# Substitutions in a minibinder against an N-acetyltransferase domain-containing protein

The target is an N-acetyltransferase domain-containing protein, of which the sequence here may be a single domain. The site is a mostly helical surface that mixes hydrophobic and charged side chains.

Target sequence: MSLTFELDPEVTPARRDQLLRLWAEVSNAGGSVGFVPPVTEEDVRPELLRHLAQMAEGRTRLLAGLDEQGRVSAAAFLVPNRHRLMRHWIWLYTVMVHPARQGEGAGRALMDAVAQAAAGLAGVRGIRLTLRGGTGLERFYGACGYKEVGRVPDAIRVADDDLRDDVTMWLTLS

Starting minibinder, 64 residues: MTPLQWYKKRTPAIIFTTINRAQRMLARAREKYPEDSPEFKRIKKKVDEIIAHSEAVVVRLDRL

This is the structural model for those sequences.
């Protein structure tokens, strides 16, 4: 089954709830999306509201993967820089694929849609993201054409005795 | 600039500030009170109300 990808879709109340659920479920499955399990939808709500406010302001773009019923099953946030010297590349945050769709190529499909959406933004020539090292995510993004360009050792605490590298990955758009 | 244009321009920053302050209130409460205490529960309820109001504002902003 394939997702349909839409940049800046209408975020109905139902889709907002689906985004909350998606983010919480990805977090609880171990995703590198800003939380450490256990995570509730209420933990996520303030962060989602920040993204939605930035979208209303025109500073953040949502790329959503929609199922056959139009429900959100994948998402990523594309965030252009405000600094005049950095407008030629964007941040990618909160890359999420519903756990039930993992292993179906949905992650690669999302990343292809991200690259296509970013290439459609005027003047944008690159995408930057960060991830927690040691999770296999480096290989996933590498398969999508991203290159590791930096690593800060032990920069992310996921438990008292578990520190992860903060790994920066980069994609040049051409 | 019209009043609507001012509202749309300024309201996202106000939402950010409000959410950040509410989360800081909750974080301080966790440091100070047990989660099952009446003091923590009262602060948590106030934080939840602030977040719910911010969501309503975001919804209205998105429709403008």
């Amino acid at each position: 089954m394939s997702l349909t990808f839409e940049l800046d879709p209408e975020v109905t109340p139902a889709r907002r709830d689906q985004l909350l659920r998606l983010w919480a479920e990805v977090s609880n499955a171990g995703g590198s999306v800003g939380f450490v399990p256990p995570v509730t939808e209420e933990d996520v709500r303030p962060e989602l509201l920040r993204h939605l406010a930035q979208m209303a302001e025109g500073r953040t773009r949502l790329l959503a993967g929609l199922d056959e019923q139009g429900r959100v099953s994948a998402a990523a946030f594309l965030v252009p820089n405000r600094h005049r010297l950095m407008r030629h590349w964007i941040w990618l945050y909160t890359v999420m694929v519903h756990p039930a769709r993992q292993g179906e190529g949905a992650g690669r499909a999302l990343m292809d849609a991200v690259a296509q959406a970013a290439a459609g933004l005027a003047g944008v020539r690159g995408i930057r993201l960060t991830l927690r090292g040691g999770t296999g995510l480096e290989r996933f993004y590498g398969a999508c054409g991203y290159k590791e360009v930096g690593r800060v050792p032990d920069a992310i605490r996921v438990a008292d005795d578990d520190l992860r590298d903060d790994v920066t990955m980069w994609l040049t758009l051409s | 600039m019209t009043p609507l244009q001012w509202y749309k321009k300024r309201t996202p920053a106000i939402i950010f500030t409000t959410i950040n302050r509410a989360q800081r209130m909750l974080a301080r409460a966790r440091e100070k009170y047990p989660e099952d205490s009446p003091e923590f529960k009262r602060i948590k309820k106030k934080v939840d109300e602030i977040i719910a109001h911010s969501e309503a504002v975001v919804v209205r902003l998105d429709r403008l």

All structures and outcomes are computed, not measured, and reflect how a structure prediction model rates each variant's interface. Each mutant is compared with the parent, the best design up to that point. Substitutions are always in the binder.

## F16W

F16W, in helix 1, scores below the starting design. Neither is placed reliably on the target, so contacts cannot explain the cost of the larger ring.

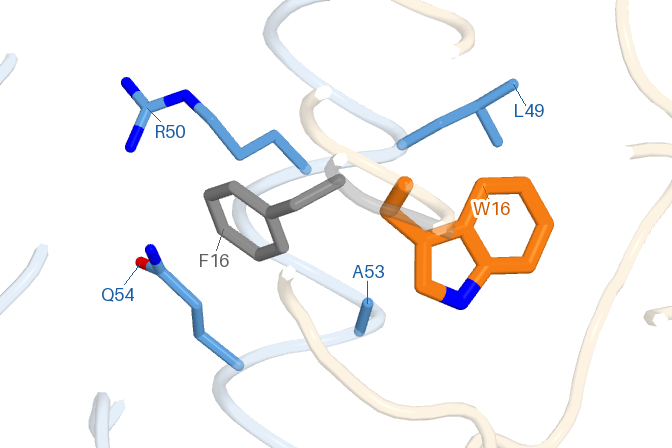
F16W near target Leu49, Arg50, Ala53 and Gln54, with the old side chain gray, the new one orange and target residues blue. Dashes in these pictures mark polar contacts in a single prediction; the text goes by what most predictions agree on, which may be fewer bonds.

## I19F/Q23W/E55L

The mutant I19F/Q23W/E55L underperforms in silico. It adds aromatic bulk to helix 1 and removes a charge from helix 2, but the binding mode stays uncertain and no single substitution can be blamed.

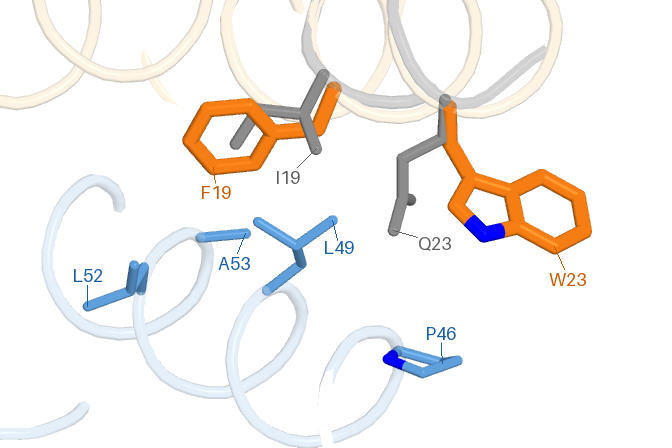
Q23W and I19F with target Pro46, Leu49, Leu52 and Ala53.

## I51V/E55W/V58M

With I51V/E55W/V58M, all in helix 2, the modelled interface deteriorates. There is still no dependable placement from which to read a cause.

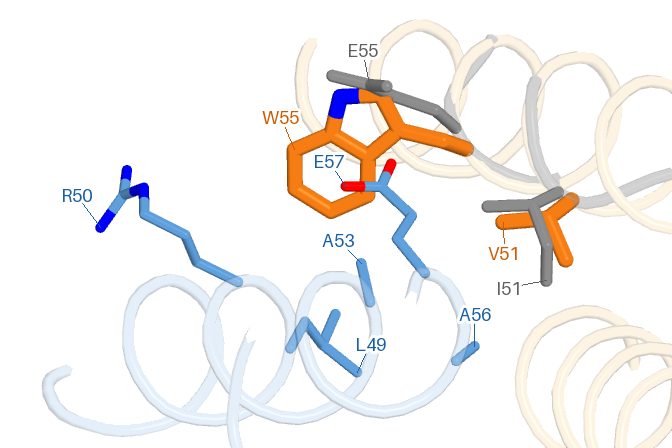
E55W and I51V with target Leu49, Arg50, Ala53, Ala56 and Glu57.

## E55W

E55W alone scores below the parent. Trading this carboxylate for an indole is therefore unfavorable by itself, although the uncertain docking hides why.

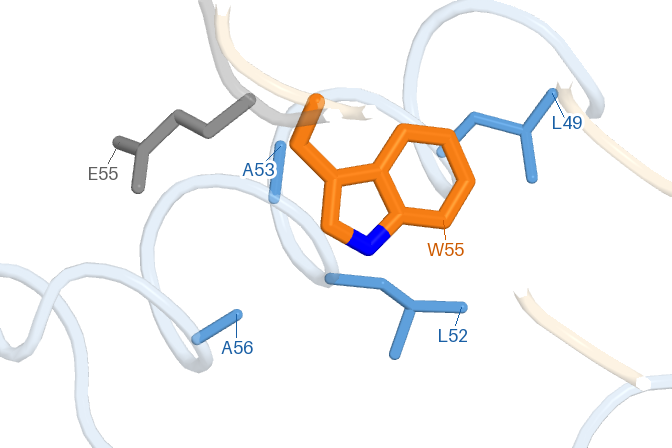
E55W with target Leu49, Leu52, Ala53 and Ala56.

## I15V

I15V outperforms the starting design in silico and becomes the parent. The binder now takes a definite position, with Val15 in helix 1 resting against target Ala53. That contact alone does not explain why losing one carbon helps.

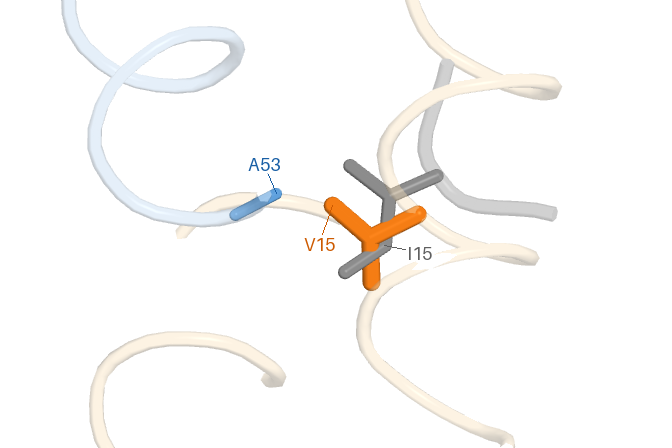
I15V beside target Ala53.

## I19V/N20S/I51R

The combination I19V/N20S/I51R scores far below the parent. In the parent, binder Ile19 lies against target Pro46, Leu49 and Arg50, binder Asn20 hydrogen-bonds to that arginine, and binder Ile51 meets target Arg45 and Pro46. The mutant has no reliable placement. Shorter helix 1 side chains or a positive charge near target Arg45 could each be responsible.

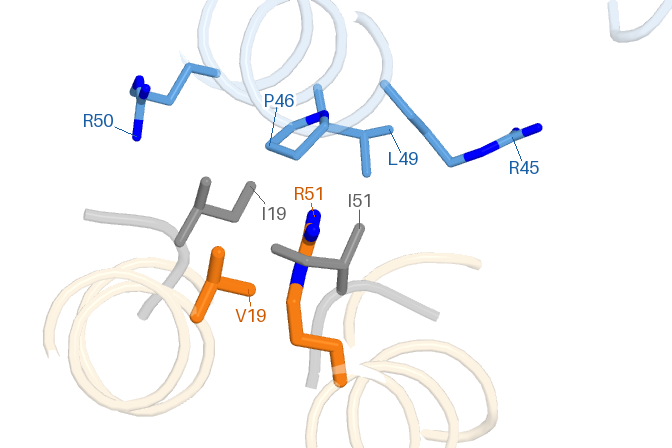
I19V and I51R with target Arg45, Pro46, Leu49 and Arg50.

## P12V

With P12V the modelled interface improves greatly, and the substitution is carried forward. Pro12, in helix 1, contacts target Ala56 and Glu57, whereas Val12 contacts target Ala53 and Glu57. Binder Lys8 gains a hydrogen bond to the backbone of target Ala56, binder Lys9 reaches target Glu57, and binder Gln23 trades packing against target Pro46 for a hydrogen bond to Glu47. Binder Val15 loses its packing against target Ala53. Valine has the backbone NH that proline lacks, which may help the whole helix settle along the site.

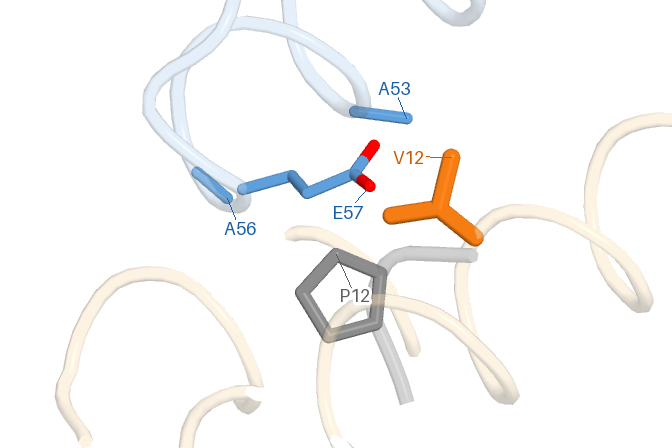
P12V with target Ala53, Ala56 and Glu57.

## I19Y

I19Y underperforms by a wide margin in silico. Binder Ile19 sits against target Leu49 and Arg50, and with tyrosine there the binder no longer docks convincingly. The phenol ring is probably too large for the space.

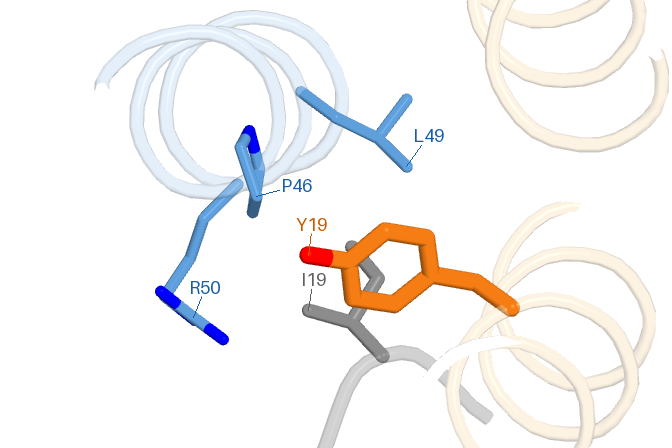
I19Y with target Pro46, Leu49 and Arg50.

## K8R

K8R scores below the parent. Both side chains are positive and hydrogen-bond to the backbone of target Ala56, so the contacts leave the difference unexplained.

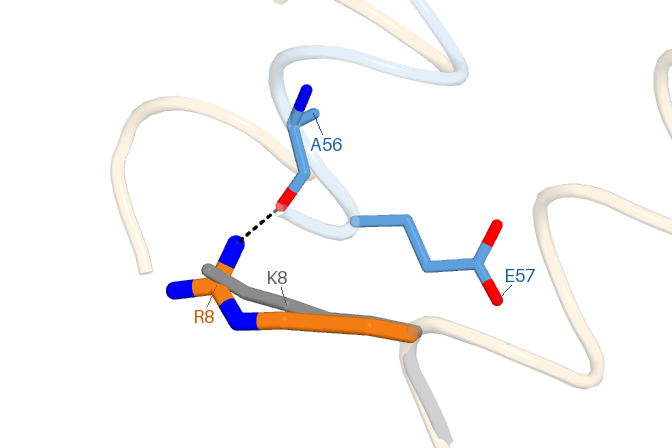
K8R with target Ala56 and Glu57.

## Q23E

With Q23E the modelled interface deteriorates sharply. Binder Gln23 hydrogen-bonds to target Glu47 and Arg50, while the mutant finds no settled position. An amide can both donate and accept hydrogen bonds. A carboxylate only accepts, and is probably repelled by target Glu47.

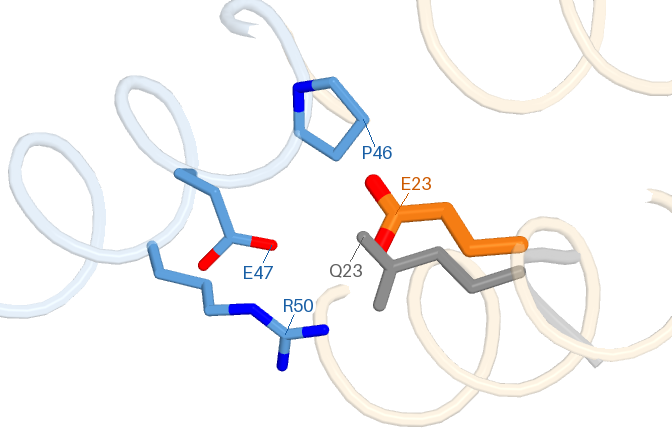
Q23E with target Pro46, Glu47 and Arg50.

## F16P/S54E/E55D

F16P/S54E/E55D scores far below the parent. Binder Phe16 covers target Arg50 and Gln54, whereas proline only grazes target Arg50 and Ala53. Binder positions 54 and 55 keep their contacts, including the salt bridges from 55 to target Arg16 and Arg45. Some packing appears elsewhere, but binder Lys8 and Leu61 let go of target Ala56. Replacing a ring with a helix-disrupting proline is the likeliest cause, though it is not isolated.

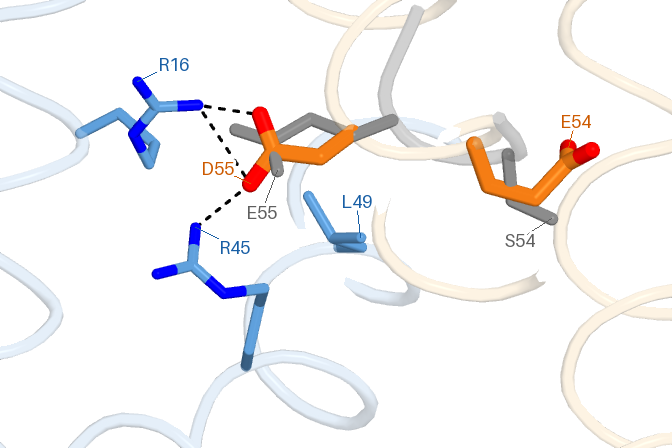
E55D and S54E with target Arg16, Arg45 and Leu49.

## R30M

R30M scores about level with the parent and is not kept. Arg30, late in helix 1, only brushes target Asp43, and methionine makes no lasting contact, suggesting a peripheral position. Binder Ile19 and Val58 lose their packing against target Leu49 without evident cost.

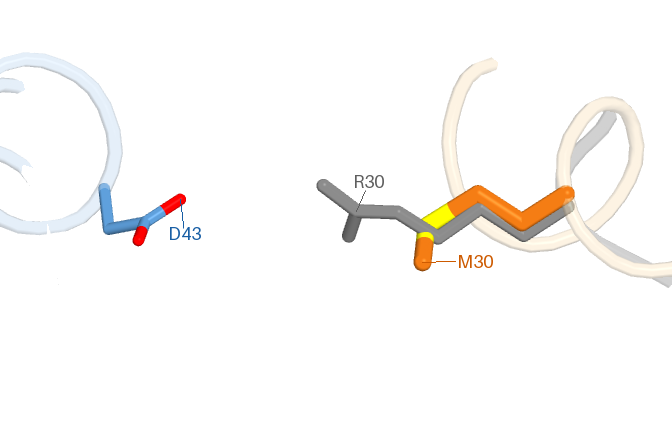
R30M beside target Asp43.

## V12M/K44R/S54Y

The mutant V12M/K44R/S54Y underperforms heavily in silico. The binder shifts, and Met12 merely skims target Arg16, giving up valine's contacts with target Ala53 and Glu57. Binder positions 44 and 54 go from marginal contact to none that persists. Binder Lys8 and Lys9 lose their hold, although binder Asp62 gains a salt bridge to target Arg16. Methionine may be too long for valine's place, but the three effects cannot be separated.

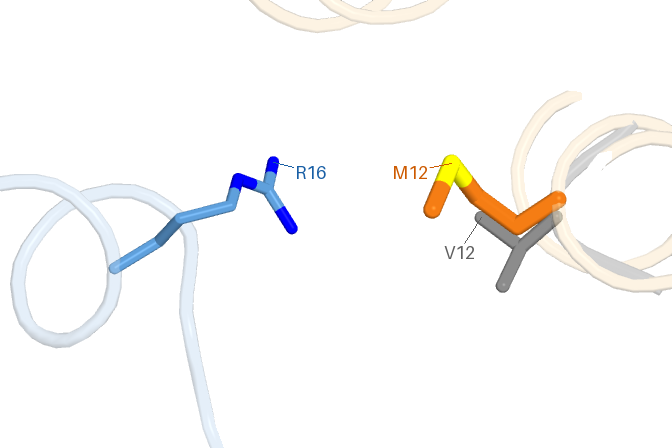
V12M with target Arg16.

## V58L

V58L scores far below the parent. Val58, in helix 2, nestles among target Leu49, Leu52 and Ala53, and leucine keeps only the last two. The binder moves, and its Lys8, Lys9 and Val12 all lose contacts. One extra carbon appears enough to unseat the neighboring helix.

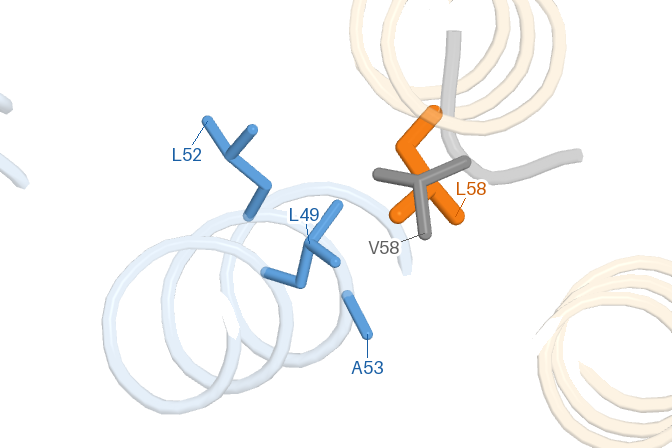
V58L with target Leu49, Leu52 and Ala53.

## L61F

L61F makes the modelled interface deteriorate markedly. Phenylalanine retains leucine's contact with target Ala56 and adds Glu57, but binder Lys8 and Lys9 lose their contacts with those same residues, and binder Ile19 leaves target Leu49. The ring may compete with helix 1 for room.

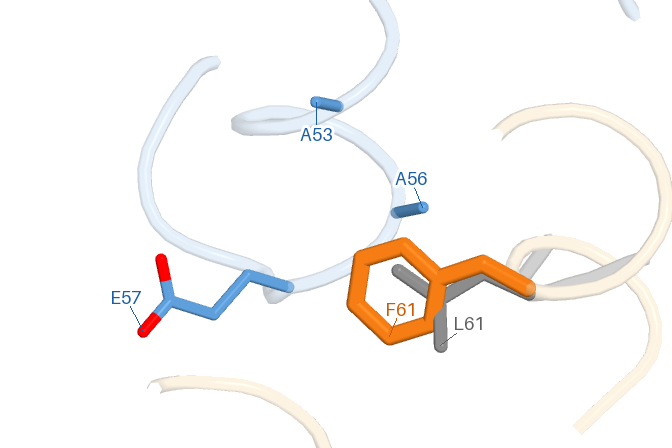
L61F with target Ala53, Ala56 and Glu57.

## K9W

In silico, K9W greatly underperforms the parent. Binder Lys9 lies against target Glu57, near the like-charged target Arg82. Tryptophan removes that possible repulsion, yet the binder's placement becomes uncertain. A flexible, positive side chain may suit the glutamate better than a rigid ring does.

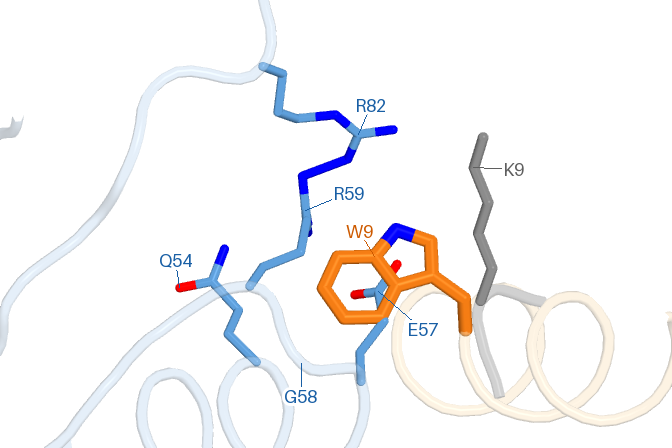
K9W with target Gln54, Glu57, Gly58, Arg59 and Arg82.

## V15I/V59M/D62L

With V15I/V59M/D62L the modelled interface improves, and this mutant becomes the parent. Val59 and Asp62, in helix 2, hardly reach the target. In their place, Met59 packs against target Pro13 and Arg16, and Leu62 against target Val11, Leu52 and Ala56. Binder Lys8 takes over the contact with target Glu57 from binder Lys9, which now lies near target Arg59. The restored Ile15 makes no steady contact, so the added hydrophobic packing probably accounts for the gain, though no substitution is tested alone.

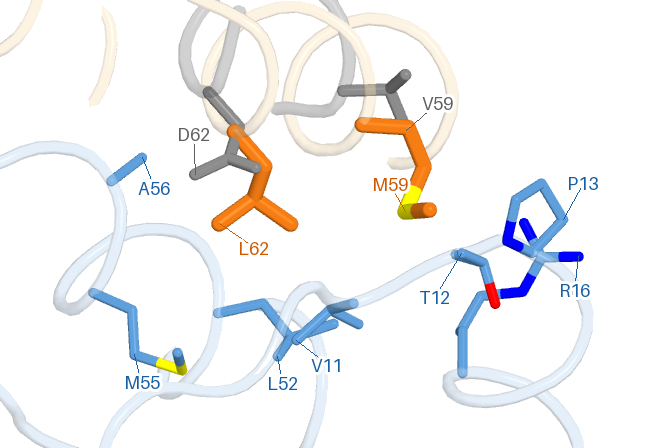
D62L and V59M with target Val11, Pro13, Arg16, Leu52 and Ala56.

## E55D

E55D leaves the modelled interface essentially unchanged and is not kept. Aspartate preserves the salt bridges to target Arg16 and Arg45 and the packing against target Arg16 and Leu49. It loses packing against target Arg45, while binder Met59 and Leu62 add target Thr12 and Met55, respectively. Charge seems to matter more than length here, which suggests that E55D is not the main liability in F16P/S54E/E55D.

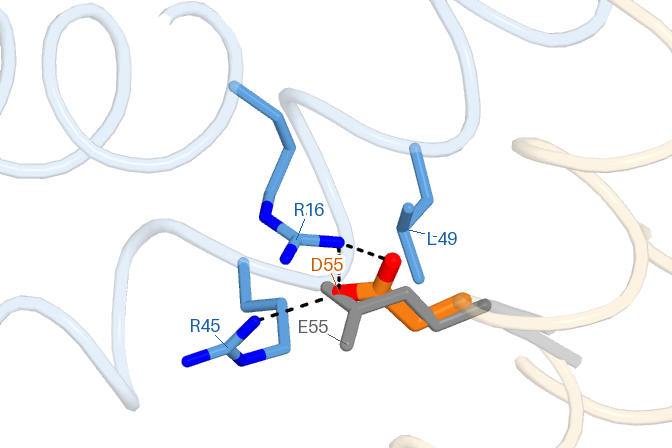
E55D with target Arg16, Arg45 and Leu49.

## P12V/V59M/D62L and the target's preferences

The best design carries P12V/V59M/D62L, with position 15 back at isoleucine. It scores far above the start and has a confidently predicted interface.

Final sequence: MTPLQWYKKRTVAIIFTTINRAQRMLARAREKYPEDSPEFKRIKKKVDEIIAHSEAVVMRLLRL

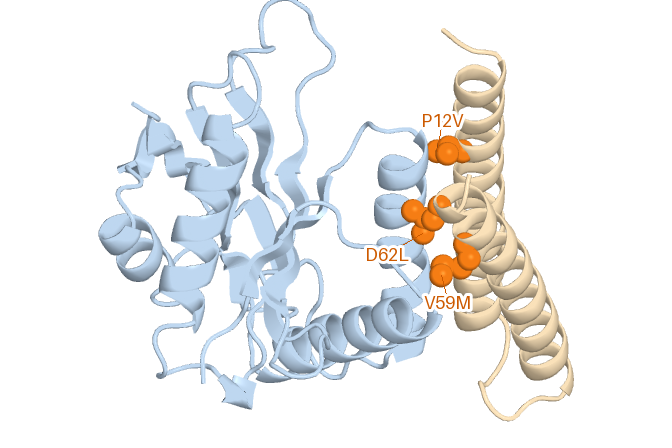
The whole final complex, with the target pale blue, the binder pale orange and side chains that differ from the start as orange spheres.

The predictions favor compact aliphatic side chains where the binder meets the target helix: Val12 against target Ala53 and Glu57, Ile19 against target Pro46, Leu49 and Arg50, and Val58 against target Leu49, Leu52 and Ala53. Binder Phe16 covers target Arg50 and Gln54, and binder Ile51 meets target Arg45. Longer hydrophobic residues appear to suit binder positions 59 and 62, extending the interface toward target Pro13 and Val11.

Around this core, the models favor lysine at binder position 8 for the backbone of target Ala56, glutamine at 23 for target Glu47 and Arg50, and either acidic residue at 55 for target Arg16 and Arg45. Binder Asn20 also hydrogen-bonds to target Arg50, but is never varied alone.

The predictions disfavor extra bulk at binder positions 9, 19, 58 and 61, arginine at 8, a negative charge at 23, and proline at 12 and probably 16. Tryptophan at 16 or 55 also scores lower, though it is tried only in a design whose placement is uncertain.